# Substitutions in a helical minibinder against RsfS

A tryptophan, set beside a phenylalanine on a helix, stood out in the aromatic-rich site on the target, bacterial ribosomal silencing factor RsfS. The binder was a 92-residue minibinder that faced this site with its second and third helices. All structures and outcomes here were computed, and none was measured by experiment.

Target sequence: MSTSDSRSREKRPARKVAAAGGAGKPVADASSAELAREAAQHALAKKAEDLVVLDLRTLSPIADFFVIATGLSDVHVRAIADSVQEGLLAGSRRAKPWHLEGNDTLRWVLLDYVTVVVHVFQRGTREYYGLERFWGDAPREEIADAPGGAGGAA

Starting binder sequence: NEFEEEKEKYIERLKERFKKFKNRLGALSSNERFEKAKKKIEDQLEEIAEELAEEIKEVEDDEEELEELEERMDLFFMMMRSLLTALIRQSQ

Predicted complex (target, then binder):
């Protein structure tokens, strides 16, 4: 029951939990929602397709958000993943992934930022594993709604 | 014969890797909060493993299809690895 939480916050799942005030360390102020949006922006900068953010905060403790994107080829997946890593490292949080997988094959690259996990798939792999179906109850956000077309030029 | 033996090798590898994953998951001395997540993850991955095994069993003399399923198995192993890694990190 906790101490006094009877608010029906479920009506506003998009509400950010602000890291209000006072924090002495700027890196510690980053909310997971902001980190997810930054990751999404860097993926879109390399024309990632079908970019989706899944909000897992009410569904699972393994992460707050998944950022899921599609690359059209090995090279494109690598470009997207590199852009996310470089962009988040250069940002005010200077975030580095705690763990990463998939650089060997580039069919599915996973960048684990603890509260945010970024998944960059090639087309068929994304459809087969259907992380979105696994977490079908998760609130879903499409960032910028920028399909970018296939790998840069449609 | 030879094709069916190859199919059995893939199915055995899939089952062995999933068993190893379950053993490692069960060995995590996690708190109560994580027990629910562990069960959900195990159930979901078991469903994928069962689907993969069925697809492999249904392949009939189509080496290309079988190779495609092997690739799917490898990515499934990556999925298991990434989820286990996340749970290990958070099982402090």
């Amino acid at each position: 029951m906790s101490t006094s939480d009877s608010r029906s916050r479920e009506k506003r799942p998009a509400r950010k939990v602000a890291a209000a005030g006072g924090a002495g360390k700027p890196v510690a102020d980053a909310s997971s929602a902001e980190l997810a949006r930054e990751a999404a922006q860097h993926a879109l900068a390399k024309k990632a397709e079908d970019l989706v953010v899944l909000d897992l905060r009410t569904l699972s403790p393994i992460a707050d958000f998944f950022v899921i994107a599609t690359g059209l080829s090995d090279v494109h997946v690598r470009a997207i993943a590199d852009s996310v890593q470089e962009g988040l490292l250069a940002g005010s949080r200077r975030a580095k992934p705690w763990h990463l997988e998939g650089n060997d094959t580039l069919r599915w690259v996973l960048l684990d930022y603890v509260t945010v996990v970024v998944h960059v798939f090639q087309r068929g792999t994304r459809e087969y594993y259907g992380l979105e179906r696994f977490w079908g109850d998760a609130p879903r956000e499409e960032i910028a709604d920028a399909p970018g077309g296939a790998g840069g030029a449609a | 014969n030879e094709f069916e033996e190859e199919k059995e090798k893939y199915i055995e590898r899939l089952k062995e890797r999933f068993k190893k994953f379950k053993n490692r998951l069960g060995a995590l001395s996690s708190n109560e909060r994580f027990e629910k997540a562990k069960k959900k993850i195990e159930d979901q991955l078991e469903e994928i493993a069962e689907e993969l095994a069925e697809e492999i069993k249904e392949v009939e003399d189509d080496e290309e299809e079988l190779e495609e399923l092997e690739e799917r198995m490898d990515l499934f192993f990556m999925m298991m690895r990434s989820l286990l890694t996340a749970l290990i990190r958070q099982s402090q």

## 1. Arg89 to Leu

Changing the binder's Arg89 to Leu was predicted to weaken binding. From helix 3, the arginine had formed a salt bridge with target Asp112, hydrogen-bonded to the backbone of Val114, and rested against Trp98 and Val114. The mutant could not be placed on the target with confidence. Leucine could supply neither polar interaction, which probably accounted for the loss. The starting design remained the running best.

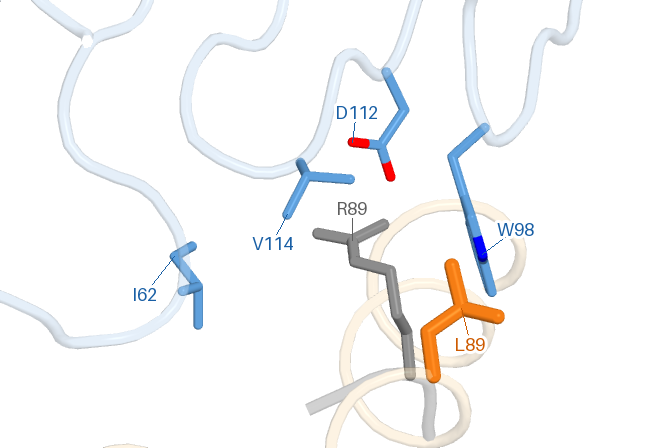
Arg89 to Leu, laid onto the earlier design's pose, with the old side chain in gray, the new one in orange, and target Ile62, Trp98, Asp112 and Val114 in blue. Here and below, any dashes link polar atoms that lie close in one sampled model; some don't hold up in repeat predictions, and the text doesn't count them.

## 2. Asp74 to Leu

The Asp74 to Leu mutant, modelled against the target, showed about the same affinity. Neither side chain at this helix 3 position kept a steady contact with RsfS. Elsewhere, binder Arg33 and Gln90 gained hydrogen bonds to the backbones of target Arg57 and Pro61, respectively, without evident benefit. The substitution was not kept.

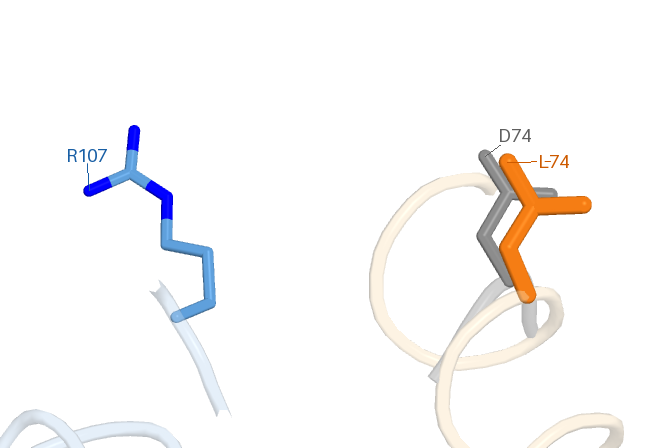
Asp74 to Leu, shown with target Arg107.

## 3. Leu75 to Glu

The computed verdict on Leu75 to Glu was reduced binding. The leucine, on helix 3, had lain against target Tyr129, and the mutant had no reliable bound arrangement. A carboxylate was likely a poor substitute for a hydrocarbon beside that aromatic ring, since burying a charge is costly. Leucine stayed.

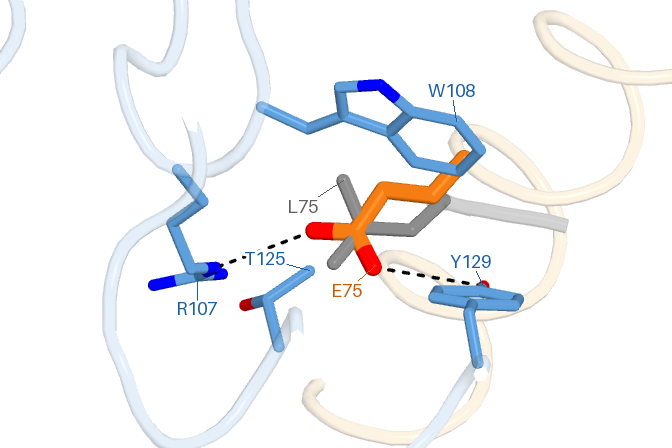
Leu75 to Glu, shown with target Arg107, Trp108, Thr125 and Tyr129.

## 4. Arg89 to His

Our calculations indicated that Arg89 to His disfavored complex formation, and they left the mutant's position on the target uncertain. Histidine, shorter than arginine and mostly uncharged at neutral pH, presumably could not reproduce the salt bridge to target Asp112 or the reach to Val114. The running best was unchanged.

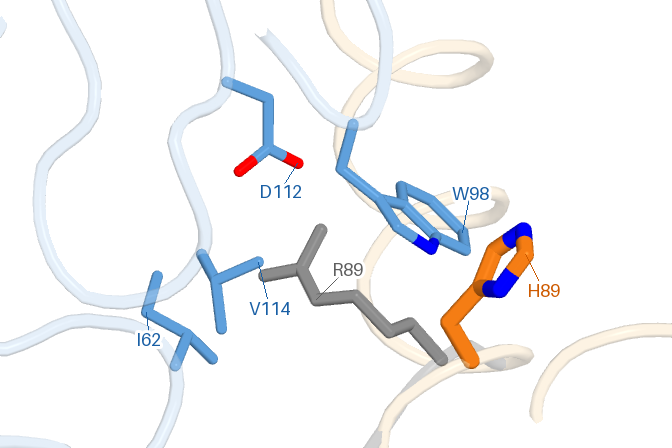
Arg89 to His, laid onto the earlier design's pose, with target Ile62, Trp98, Asp112 and Val114.

## 5. Phe76 to Trp

The predicted change in binding for Phe76 to Trp was a decrease. This helix 3 residue had hydrogen-bonded through its backbone to target Tyr129, and the mutant gave no trustworthy complex. Tryptophan has the same backbone, so that contact did not explain the result, though the larger ring may have been hard to accommodate. Phenylalanine was retained.

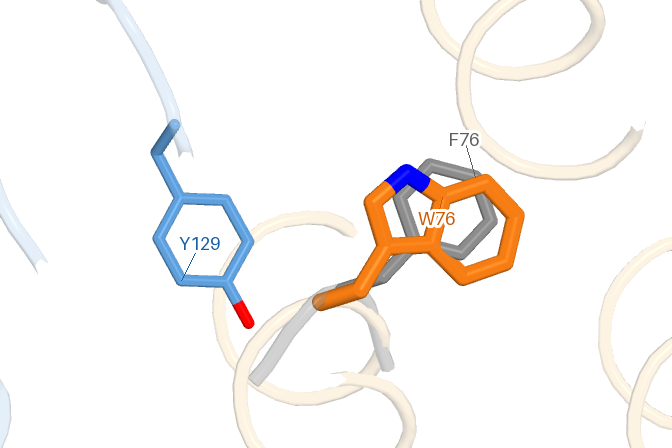
Phe76 to Trp, shown with target Tyr129.

## 6. Glu55 to Leu

With Glu55 changed to Leu, predicted binding stayed flat. In this design, neither residue at the helix 2 position engaged the target consistently, so the added hydrophobic surface apparently found no partner. The starting design was still the running best.

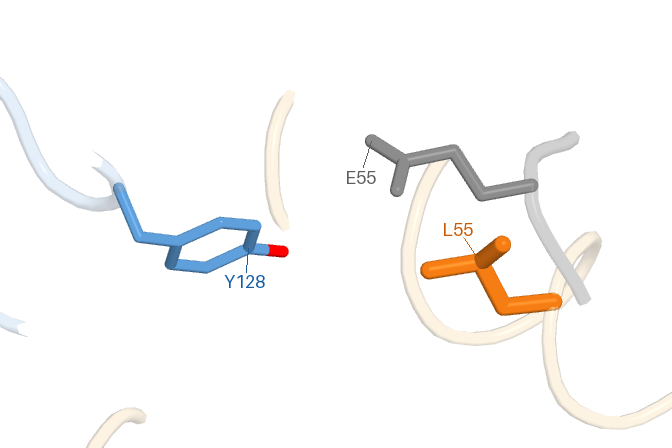
Glu55 to Leu, shown with target Tyr128.

## 7. Arg89 to Gln

The Arg89 to Gln mutant showed a loss in computed affinity and was dropped. No dependable placement on the target emerged. Glutamine could donate hydrogen bonds but lacked arginine's length and charge, which suggested that polarity alone was not enough opposite target Asp112.

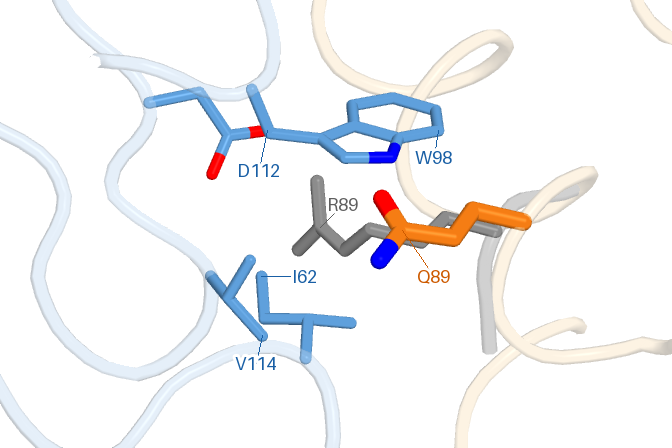
Arg89 to Gln, laid onto the earlier design's pose, with target Ile62, Trp98, Asp112 and Val114.

## 8. Gln90 to Ala

The verdict on Gln90 to Ala was greatly improved predicted binding. Near the end of helix 3, the glutamine had touched target Ile62 and hydrogen-bonded to its backbone. Alanine instead sat against the neighboring Pro61. On helix 2, binder Ile48 gained contact with target Tyr129, while binder Glu55 met target Tyr128 and formed a hydrogen bond with it.

A small, helix-favoring side chain may have let the binder settle better against the target loop and across the site, outweighing the lost hydrogen bond. This mutant became the running best.

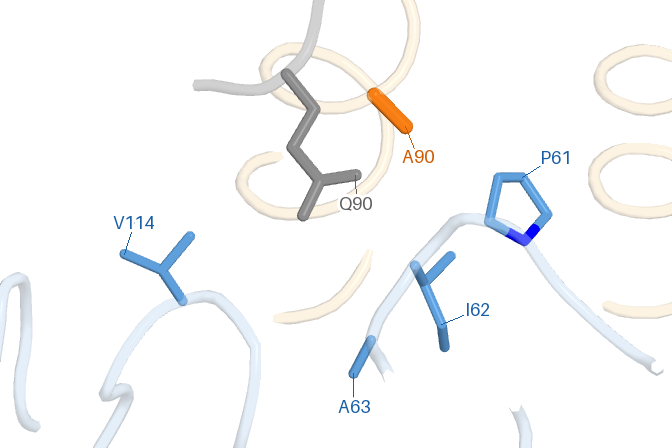
Gln90 to Ala, shown with target Pro61, Ile62, Ala63 and Val114.

## 9. Ala86 to Met

Our calculations indicated that Ala86 to Met favored complex formation. On helix 3, alanine had reached only target Ile62, whereas methionine also reached Phe66 and Val117 on the target's strands. Its long, flexible, nonpolar chain probably filled hydrophobic space that alanine had left open.

Binder Arg33 also gained a hydrogen bond to the backbone of target Ser60, and binder Lys40 a salt bridge with target Asp137, while binder Phe76 lost its backbone hydrogen bond to target Tyr129. Met86 joined Ala90 in the running best.

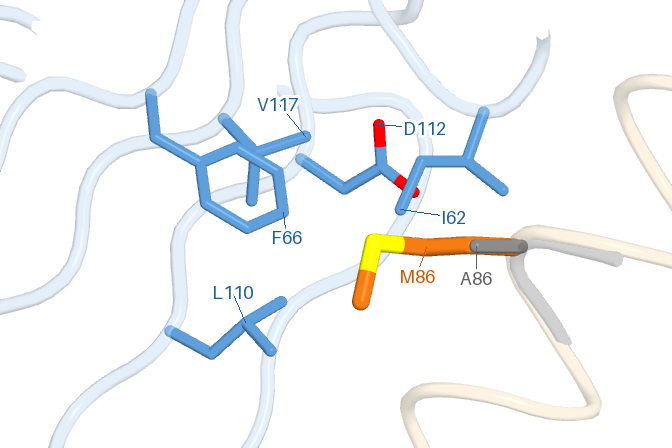
Ala86 to Met, with the old binder laid onto the new pose, and target Ile62, Phe66, Leu110, Asp112 and Val117.

## 10. Leu83 to Tyr

For Leu83 to Tyr, the predicted change in binding was an increase. The helix 3 leucine had only grazed target Ile62, Phe134 and Trp135. Tyrosine packed against Ile62 and hydrogen-bonded to Trp135. A ring tipped with a hydroxyl seemed to suit this patch, which was largely nonpolar but offered a polar partner.

Contacts along helix 2 shifted too. Binder Ala37 moved from target Pro61 to Ser60, and binder Lys40 gave up target Asp137 and leaned on Trp135. Binder Ile41 gained target Ile62, while binder Leu45 lost target Phe134. Tyr83 was carried forward with Met86 and Ala90.

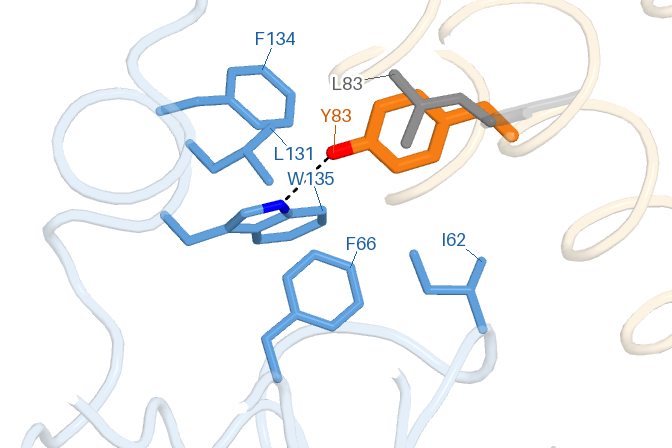
Leu83 to Tyr, shown with target Ile62, Phe66, Leu131, Phe134 and Trp135.

## 11. Glu71 to Asp

Applying Glu71 to Asp to the running best left predicted binding about level. Both acids formed a salt bridge from helix 3 to target Arg107, so the pairing appeared to tolerate a chain shorter by one carbon. Glutamate was kept.

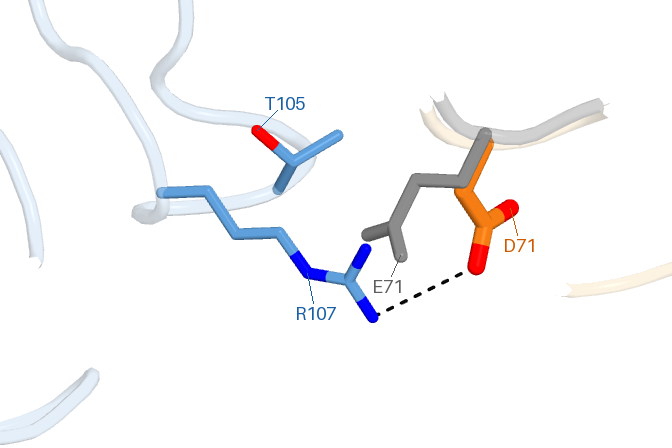
Glu71 to Asp, shown with target Thr105 and Arg107.

## 12. Arg89 to Val

The Arg89 to Val mutant, modelled against the target, showed a large loss in affinity. In the running best, arginine paired with target Asp112 and lay against Val114, whereas valine held no lasting contact. Short, uncharged and less suited to a helix, it apparently could not stand in for arginine even with the improved packing nearby. The mutant was discarded.

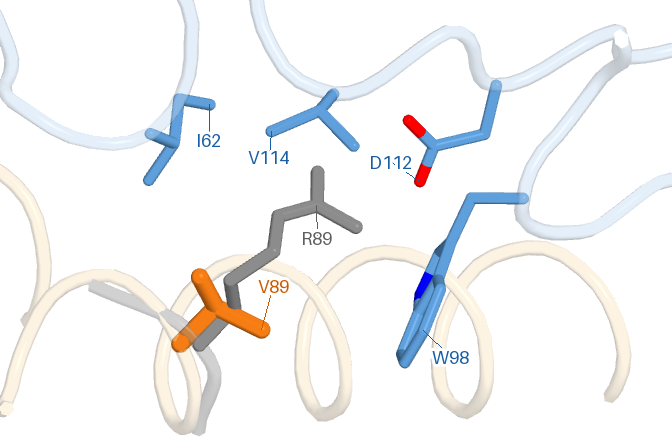
Arg89 to Val, shown with target Ile62, Trp98, Asp112 and Val114.

## 13. Arg33 to Gln

The computed verdict on Arg33 to Gln was essentially unchanged binding. From helix 2, arginine had hydrogen-bonded to the backbones of target Arg57 and Ser60 and rested on Ser60 and Pro61. Glutamine kept only the Pro61 contact. Those hydrogen bonds seemed to add little, perhaps because water could satisfy the loop equally well. Arginine stayed.

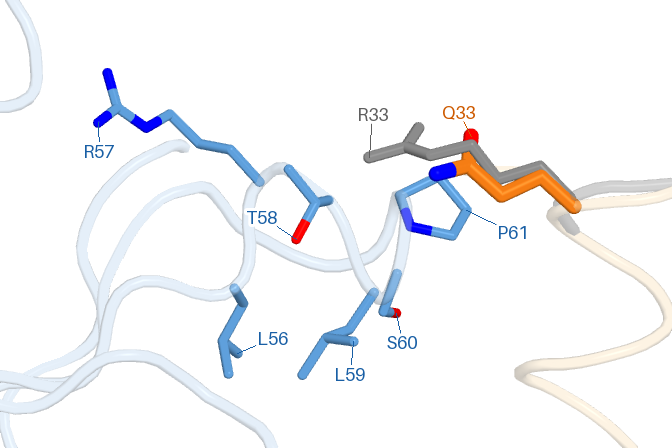
Arg33 to Gln, shown with target residues Leu56 through Pro61.

## 14. Glu51 to Lys

Our calculations indicated that Glu51 to Lys was roughly neutral toward complex formation. The helix 2 glutamate had just brushed target Tyr128, and lysine made fuller contact with it. Neither that contact nor the reversed charge brought a clear benefit, and the running best stood.

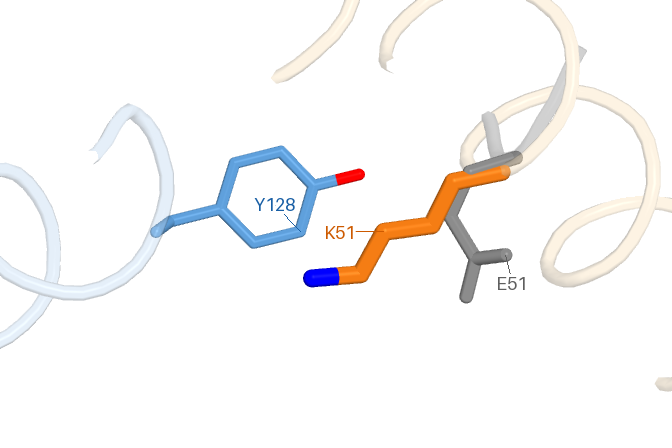
Glu51 to Lys, shown with target Tyr128.

## 15. Thr85 to Val

The predicted change in binding for Thr85 to Val was negligible. On helix 3, threonine had made only glancing contact with target Trp98, His99 and Asp112. Valine, with a methyl in place of the hydroxyl, settled against Trp98 and His99, but probably buried too little extra surface to matter. It was not adopted.

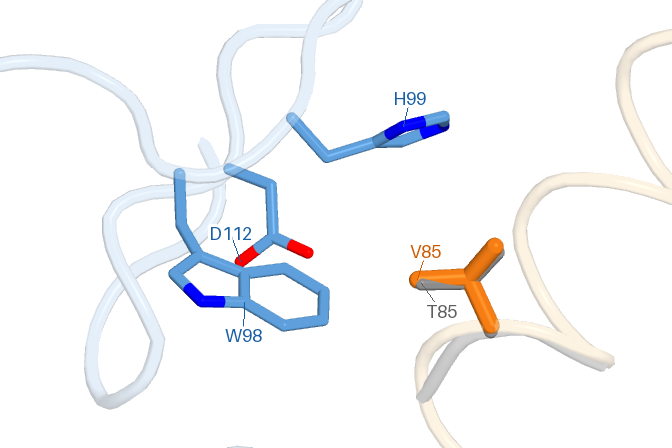
Thr85 to Val, shown with target Trp98, His99 and Asp112.

## The resulting design

The overall best design combined Gln90 to Ala, Ala86 to Met and Leu83 to Tyr. It was predicted to bind far better than the starting design, and its interface was modelled with confidence.

Final binder sequence: NEFEEEKEKYIERLKERFKKFKNRLGALSSNERFEKAKKKIEDQLEEIAEELAEEIKEVEDDEEELEELEERMDLFFMMMRSYLTMLIRASQ

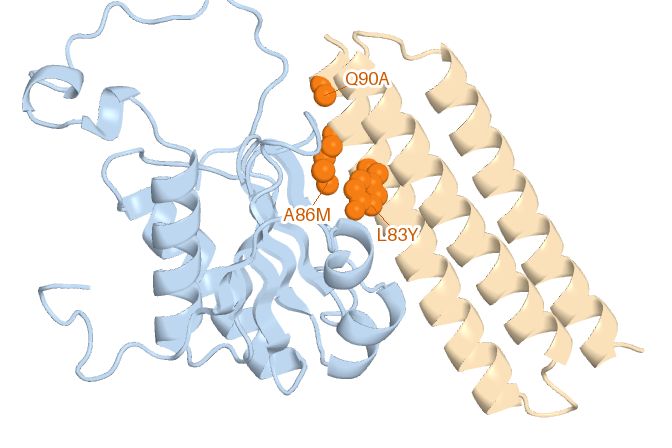
The whole final complex, with the target in pale blue, the binder in pale orange, and the side chains that differ from the start as orange spheres.

## What RsfS wanted from a binder

The predictions favored a close fit between the end of binder helix 3 and the target surface around Ile62. That meant a small residue at binder position 90 against target Pro61, a long nonpolar one at 86 reaching target Phe66 and Val117, and a hydrogen-bonding aromatic at 83 beside target Trp135. They also favored a long, positively charged arginine at 89 opposite target Asp112, and a hydrophobic residue at 75 against target Tyr129.

The substitutions to avoid, on these predictions, were Leu, His, Gln or Val at binder position 89, Glu at 75 and Trp at 76. Binder positions 33, 51, 55, 71, 74 and 85 each tolerated the one substitution tried, although 71 kept its negative charge and 55 was tested before it engaged target Tyr128. Extra contacts alone did not ensure better predicted binding: the gains came from three neighboring positions along one face of helix 3.